# Mutating a minibinder against a TerB family protein

The target was a tellurite resistance TerB family protein from Alphaproteobacteria, possibly a single domain of it.

Target sequence: MEVDQNTRSQGPGRLIASLFAGLRGRGVDNVIDVPTAVMIPIVAAMLADGRVEPEELLQIESVCASSPIYERNSSAENDYIISRAGKLIQDHGLDGACQRACQCLSPALRETAFVHAVRVIFSDGYVGQLEREVIDKMISWLEMDRERARMMVDVVSVMQHTAIA

Starting binder, a helical design of 71 residues: SDLELLREVIDFLRNGRGDDEAFRPILRRLMNHPDAFVRYVGRELLRQRARREGPEAVRPWVEEFGRPEAQ

This is the structural model for those sequences.
């Protein structure tokens, strides 16, 4: 556990505490609603390299604050959604959880989840081979058109580079 | 097509770098587009400029493009 008690009780620390509660099996049933299904690829992107970085948590907070899916929720409601996503990833692995999310999402919502996942992957403005491999897997898991998905990645990459510079 | 517009956005971001006269027509096309991802790109570009330059720098753009097409 990389989170201490003070971190758990404050902004990003609360998100990581909710995630780890889910990963430890403290989650809920296996029903996947739309907010959870959209969150699964986002959390999967963060967990893909085995570490949780502060920049990724800040990006997830940004998603929760600005997406119509999450922005009207209380912090507690979003924490619960993150915990549920974490549990589903623990139970089914990254691939199984994302494939289950795909089954619950319209094509447009698959794109929403994908864009947010890519924002998390690019949270520090750098894209290496691991990140490219995660993106390629995500395109397959969410059953997306590869040409369109790669164009979306290019747009997000350029926007994130401009914002960091 | 949507892909062609997104290519124009990439070219603008790489080459245009905040030229307001070039940015405005691109932003108008993005913000009113029927495709949700294209609209997301427009909103994100505006939000990023506001973070970088402050909310007052983008106020005229928010007033023009941030409202519904309800008229």
């Amino acid at each position: 556990m990389e989170v201490d008690q003070n971190t758990r009780s404050q902004g990003p620390g609360r998100l990581i505490a909710s995630l780890f509660a889910g990963l430890r099996g403290r989650g809920v049933d296996n029903v996947i609603d739309v907010p959870t299904a959209v969150m699964i690829p986002i959390v999967a992107a963060m967990l893909a390299d085995g570490r949780v970085e502060p920049e990724e948590l800040l990006q997830i907070e940004s998603v929760c604050a600005s997406s119509p899916i999450y922005e009207r929720n209380s912090s507690a409601e979003n924490d619960y959604i993150i915990s549920r996503a974490g549990k589903l990833i623990q139970d089914h692995g990254l691939d199984g959880a994302c494939q289950r999310a795909c089954q619950c999402l319209s094509p447009a919502l698959r794109e929403t989840a994908f864009v947010h996942a890519v924002r998390v992957i690019f949270s520090d403005g750098y894209v290496g081979q691991l990140e490219r491999e995660v993106i390629d897997k995500m395109i397959s898991w969410l059953e997306m058109d590869r040409e369109r998905a790669r164009m979306m990645v290019d747009v997000v990459s350029v926007m994130q580079h401009t914002a960091i510079a | 097509s949507d892909l062609e517009l997104l290519r124009e956005v990439i070219d603008f971001l790489r080459n245009g770098r905040g030229d307001d006269e070039a940015f405005r027509p691109i932003l108008r096309r993005l913000m009113n587009h029927p495709d949700a991802f294209v609209r997301y790109v427009g909103r994100e570009l505006l939000r990023q400029r506001a973070r970088r330059e402050g909310p007052e720098a983008v106020r005229p753009w928010v007033e023009e493009f941030g409202r519904p097409e309800a008229q």

The site was mostly helical. Target residues V115, M151, M152, V155, V158 and M159 formed a nonpolar surface, accompanied by the charged E147, R148 and D154. The binder faced it with helices 1 and 3.

All structures and changes in binding were computed, not measured. Each mutant was built on and compared with the reference, the best design up to that point. Mutated positions always belong to the binder.

## 1. Q48L+Q71S

Q48, in helix 3, lay against target A163, while Q71 had no lasting contact. Bearing these substitutions, the binder was predicted to bind more strongly, and it became the reference. L48 kept A163 and also reached target M159, while S71 stayed free. Leucine plausibly suited these nonpolar neighbours better, though neither mutation was tested alone.

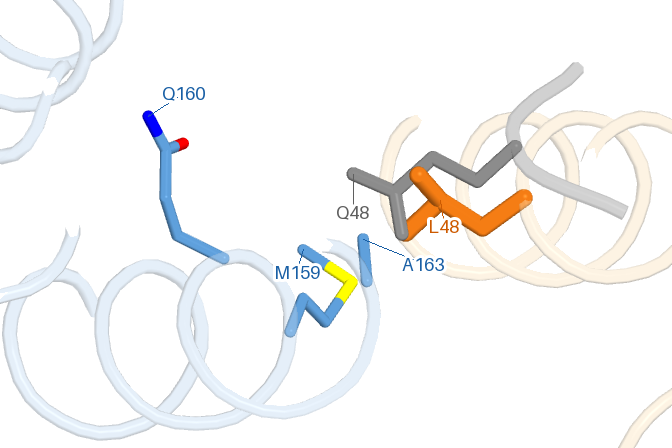
Q48L beside target M159, Q160 and A163, with the old side chain gray, the new one orange and target residues blue. Only one of the repeated predictions is pictured each time, with dashes for its possible hydrogen bonds; the text goes by what most predictions agree on, which may be fewer bonds.

## 2. L3A+L13A+G18T+P25A

In helix 1, L3 rested on target E147 and M151, and L13 on V158 and M159; G18 and P25 had no stable partners. The computed verdict was reduced binding. A3 and A13 only grazed the target, and binder V41 lost its contact with target M159. Lost nonpolar packing was the likely cause, but no single mutation could be blamed.

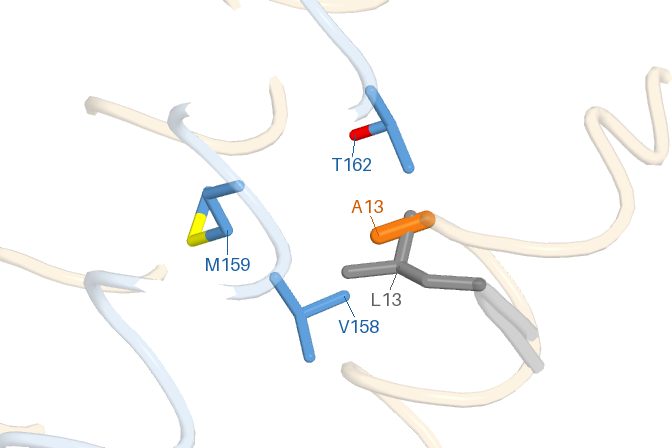
L13A with target V158, M159 and T162.

## 3. I10K

I10, in helix 1, sat against target D154, V155 and V158. The predicted effect of I10K was detrimental. The lysine formed a salt bridge with D154 and touched target M151, but left both valines. The new charge pair apparently did not repay that loss.

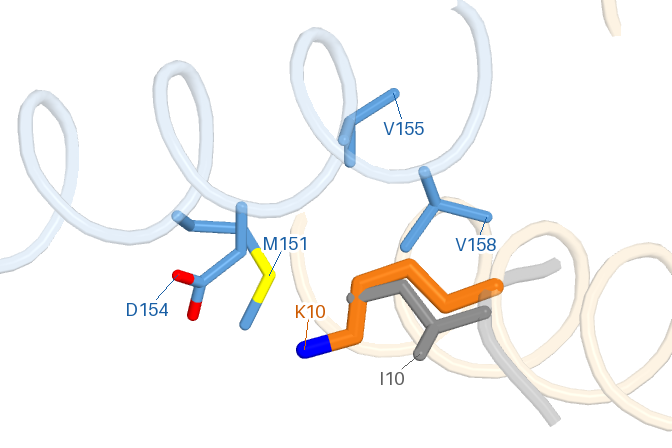
I10K with target M151, D154, V155 and V158.

## 4. I10P

The same isoleucine, contacting target D154, V155 and V158, was changed to proline. In its presence, modelled binding appeared greatly diminished. P10 kept only V158, and binder L6, R14 and L45 each lost a contact. Proline lacks a backbone hydrogen-bond donor and probably distorted helix 1, spreading the damage.

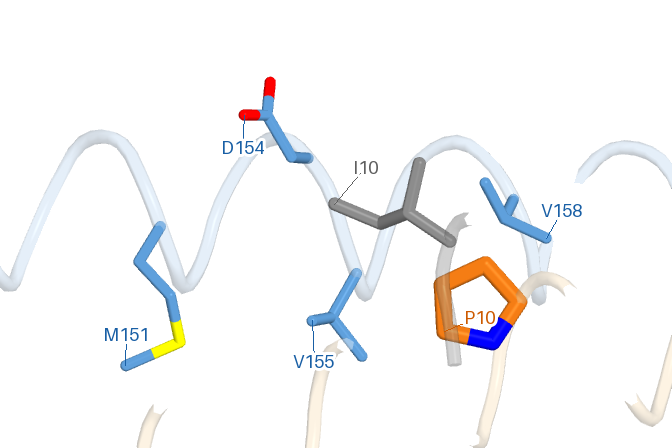
I10P with target M151, D154, V155 and V158.

## 5. V41S

V41, in helix 3, nestled against target V155 and M159. The mutant showed a large loss in predicted affinity. S41 hardly reached either residue, suggesting that a small polar side chain left this nonpolar spot underfilled.

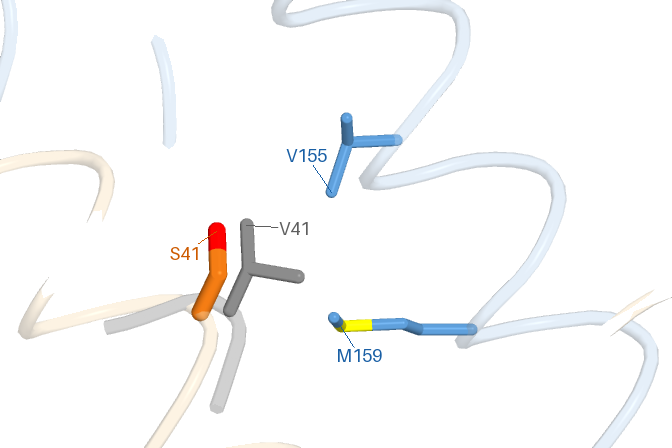
V41S with target V155 and M159.

## 6. L6R+D35K+L48R+R52Y

L6, in helix 1, touched target M151 and V155, and loop residue D35 formed a salt bridge with R148. In helix 3, L48 covered target M159 and A163, and R52 brushed T162. In predicted binding, the advantage went to the reference by a wide margin. The mutant could not be placed reliably, so its contacts were unknown. Arginines on nonpolar surface and a lysine facing target R148 could all have contributed.

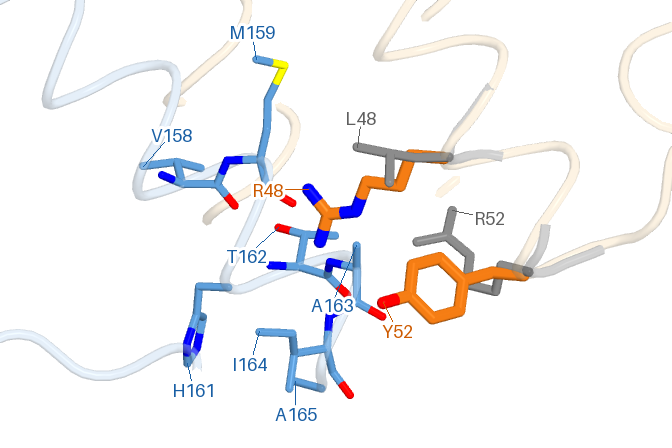
L48R and R52Y, overlaid on the reference pose, near target V158, M159, T162 and A163.

## 7. F37H

F37, in helix 3, lay against target V115, M152 and V155. Bearing F37H, the binder was predicted to bind less strongly. It adopted a different pose, with H37 just touching target S18 and G22. The smaller, more polar ring presumably anchored it less well in the original patch.

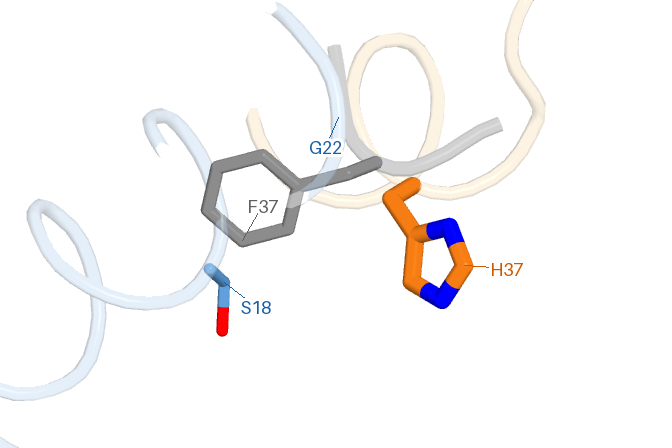
F37H near target S18 and G22, with the old binder overlaid on the new pose.

## 8. L3S

L3 contacted target E147 and M151 from the start of helix 1. The computed verdict was essentially unchanged binding, and the reference was kept. S3 only skimmed M151, so the leucine's packing seemed to add little.

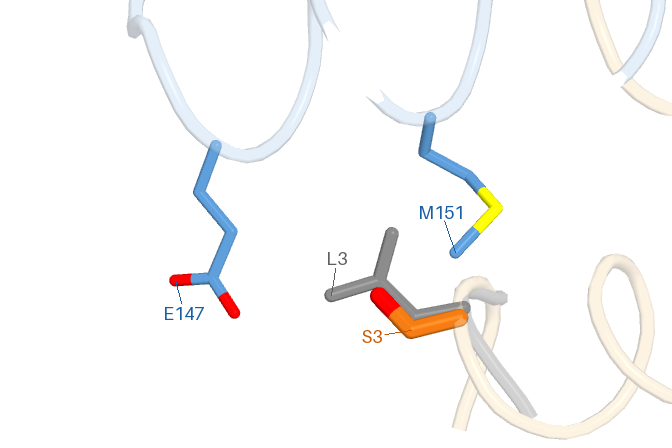
L3S with target E147 and M151.

## 9. E44D+L45I

E44 and L45, both in helix 3, leaned on target M159. The predicted effect of the pair was severely detrimental, and no dependable pose emerged. Although both swaps were chemically conservative, the shorter aspartate and β-branched isoleucine may have fitted M159 poorly or weakened the helix. Their effects were not separated.

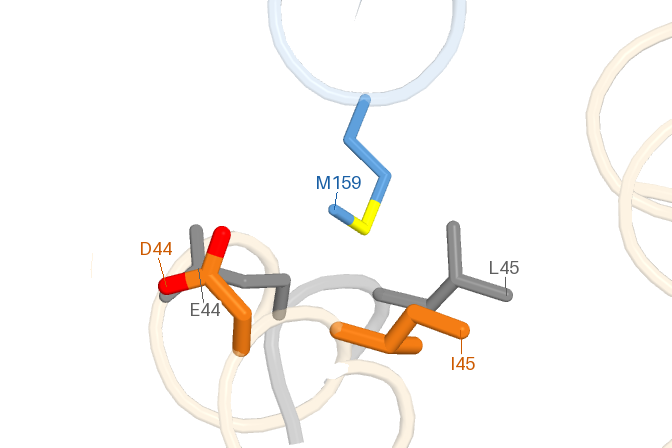
E44D and L45I with target M159.

## 10. L3F+R14Y+D35W+Y40T

L3 touched target E147 and M151, R14 lay on V158, D35 paired with R148, and Y40 met V115. With these mutations present, modelled binding appeared much diminished. The binder's placement was too uncertain to read contacts. Removing the salt bridge and the ring at position 40, while adding bulk elsewhere, offered several possible causes.

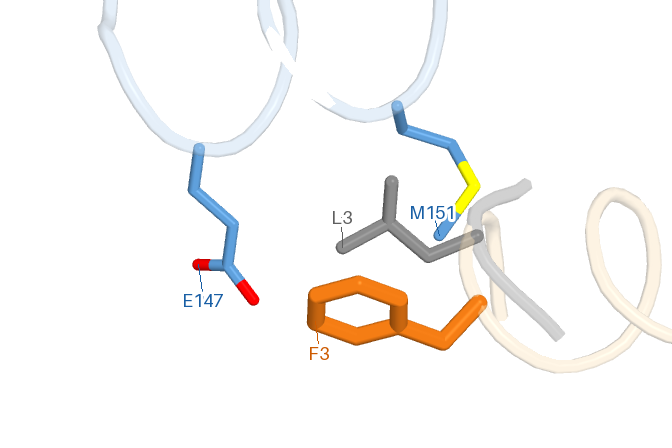
L3F, overlaid on the reference pose, with target E147 and M151.

## 11. D2S

D2, early in helix 1, made only glancing contact with target R148 in the reference. D2S gave a gain in predicted affinity and was carried forward. S2 touched R148 just as lightly, and binder L48 lost its contact with target A163. The contacts did not explain the gain.

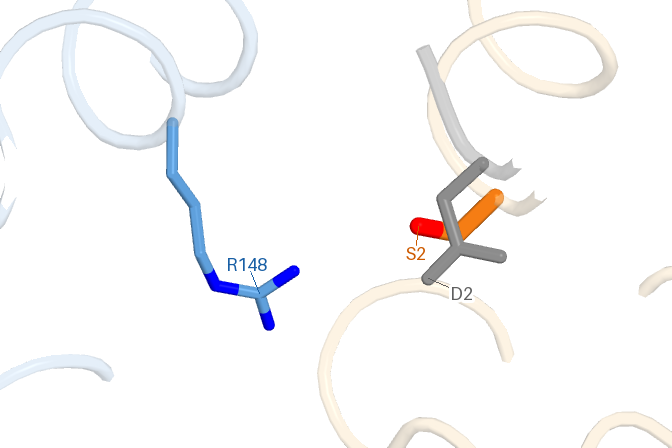
D2S with target R148.

## 12. G18D

Loop residue G18 grazed target I164. In predicted binding, G18D and the reference roughly tied, so the reference stayed. D18 found no lasting partner, and binder R47 no longer sat near the like-charged target R119. Neither change seemed to matter much overall.

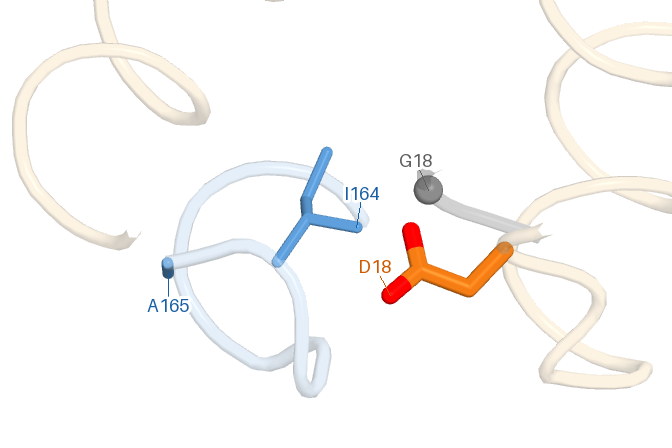
G18D with target I164 and A165.

## 13. V41A+R67D

V41 pressed against target V155 and M159, whereas loop residue R67 had no stable contact. Bearing both substitutions, the binder was expected to bind far less strongly. A41 scarcely reached the valine's partners, and D67 stayed free. The resemblance to V41S suggested that position 41 needed bulk as well as nonpolar character, although V41A was not tested alone.

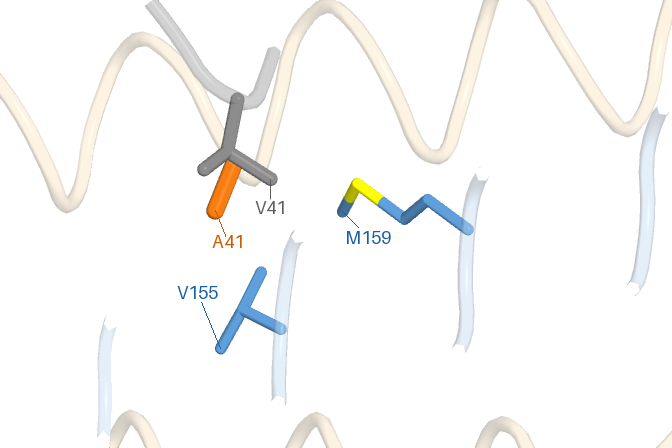
V41A with target V155 and M159.

## 14. L6I+D19A+Y40L+S71G

L6 lay on target M151 and V155, and Y40 on V115. In the loops, D19 had no regular partner and S71 brushed target P68. The computed verdict was sharply reduced binding, with no trustworthy pose. Positions 6 and 40 stayed hydrophobic, so their shape may have mattered, but the loop mutations could not be excluded.

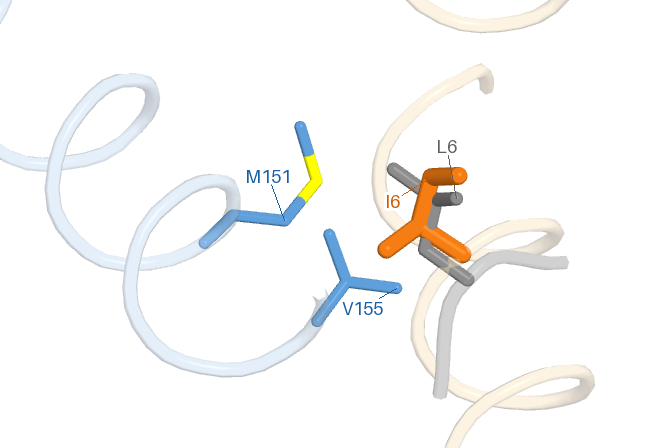
L6I with target M151 and V155.

## 15. F12I+R49V

F12, in helix 1, and R49, in helix 3, each lightly touched target I164. The predicted effect was detrimental. Neither new residue held a contact, the pose shifted, and binder L48 regained target A163. Such faint contacts hardly explained the loss; altered packing within the binder was one possibility.

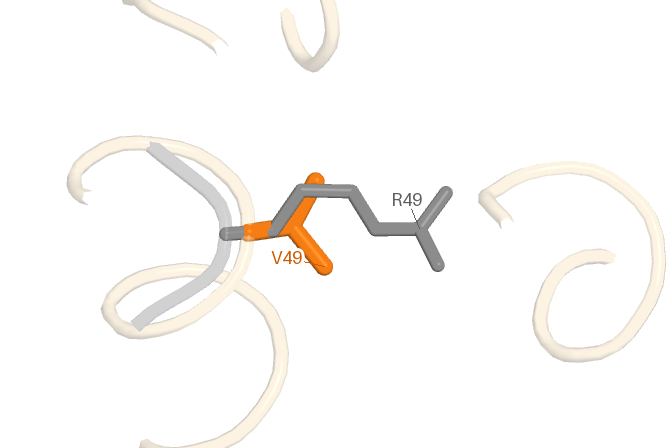
R49V, with the old binder overlaid on the new pose and no target residue near enough to draw.

## 16. D35E

D35 formed a salt bridge from its loop to target R148. In the presence of D35E, modelled binding appeared diminished. E35 kept the bridge, so the contacts gave no clear reason. The longer side chain may have suited the loop less well.

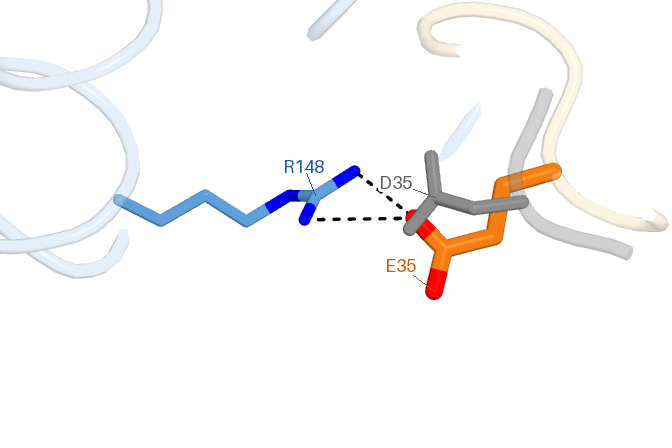
D35E with target R148.

## 17. P25A+W61F+E63A+R67D

P25 in helix 2, W61 and E63 in helix 4, and loop residue R67 all lacked persistent target contacts. The mutant gained predicted affinity and became the reference. The new residues made no lasting contacts either. Any benefit was presumably indirect, perhaps through the binder's fold, and could not be assigned to one mutation.

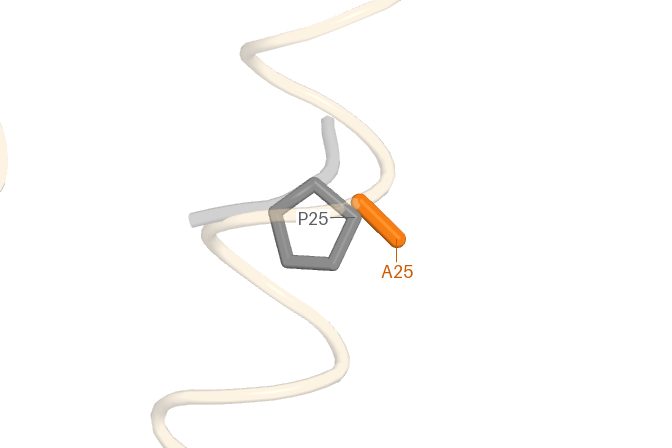
P25A, with no target residue near enough to draw.

## The final design and what the target wants

The best design was mutant 17, carrying D2S+P25A+Q48L+W61F+E63A+R67D+Q71S. Its predicted binding was far better than that of the starting binder, and its interface was modelled with confidence.

Final sequence: SSLELLREVIDFLRNGRGDDEAFRAILRRLMNHPDAFVRYVGRELLRLRARREGPEAVRPFVAEFGDPEAS

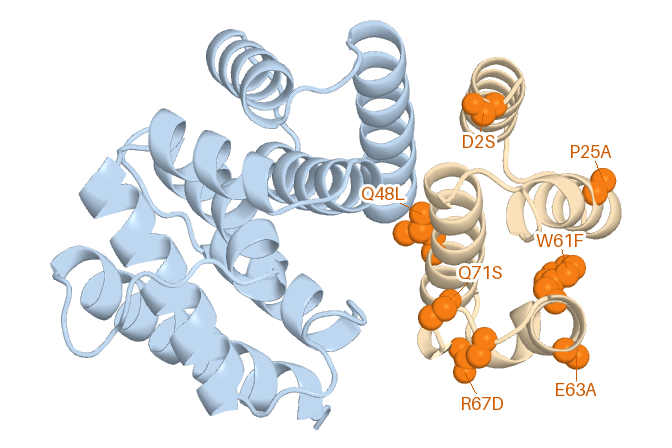
The final complex, with the target pale blue, the binder pale orange and side chains changed from the start as orange spheres.

The predictions favored two helices covering target M151, V155, V158 and M159 with well-fitted nonpolar side chains. Binder helix 1 supplied the aliphatic L6, I10 and L13. Helix 3 supplied the aromatic F37 and Y40 at target V115, and V41, L45 and L48 around M159, alongside E44. Single mutations gave the clearest support for isoleucine at 10, phenylalanine at 37, valine at 41, and aspartate over glutamate at 35, opposite target R148. The other preferences rested on combined mutations.

Binder positions 3 and 18 tolerated polar replacements, and predicted gains came with serine at 2 and with a group of mutations outside the interface. The predictions argued against charging or shrinking the central nonpolar residues and against proline in the middle of helix 1. They also urged caution with conservative swaps at positions 6, 40, 44 and 45.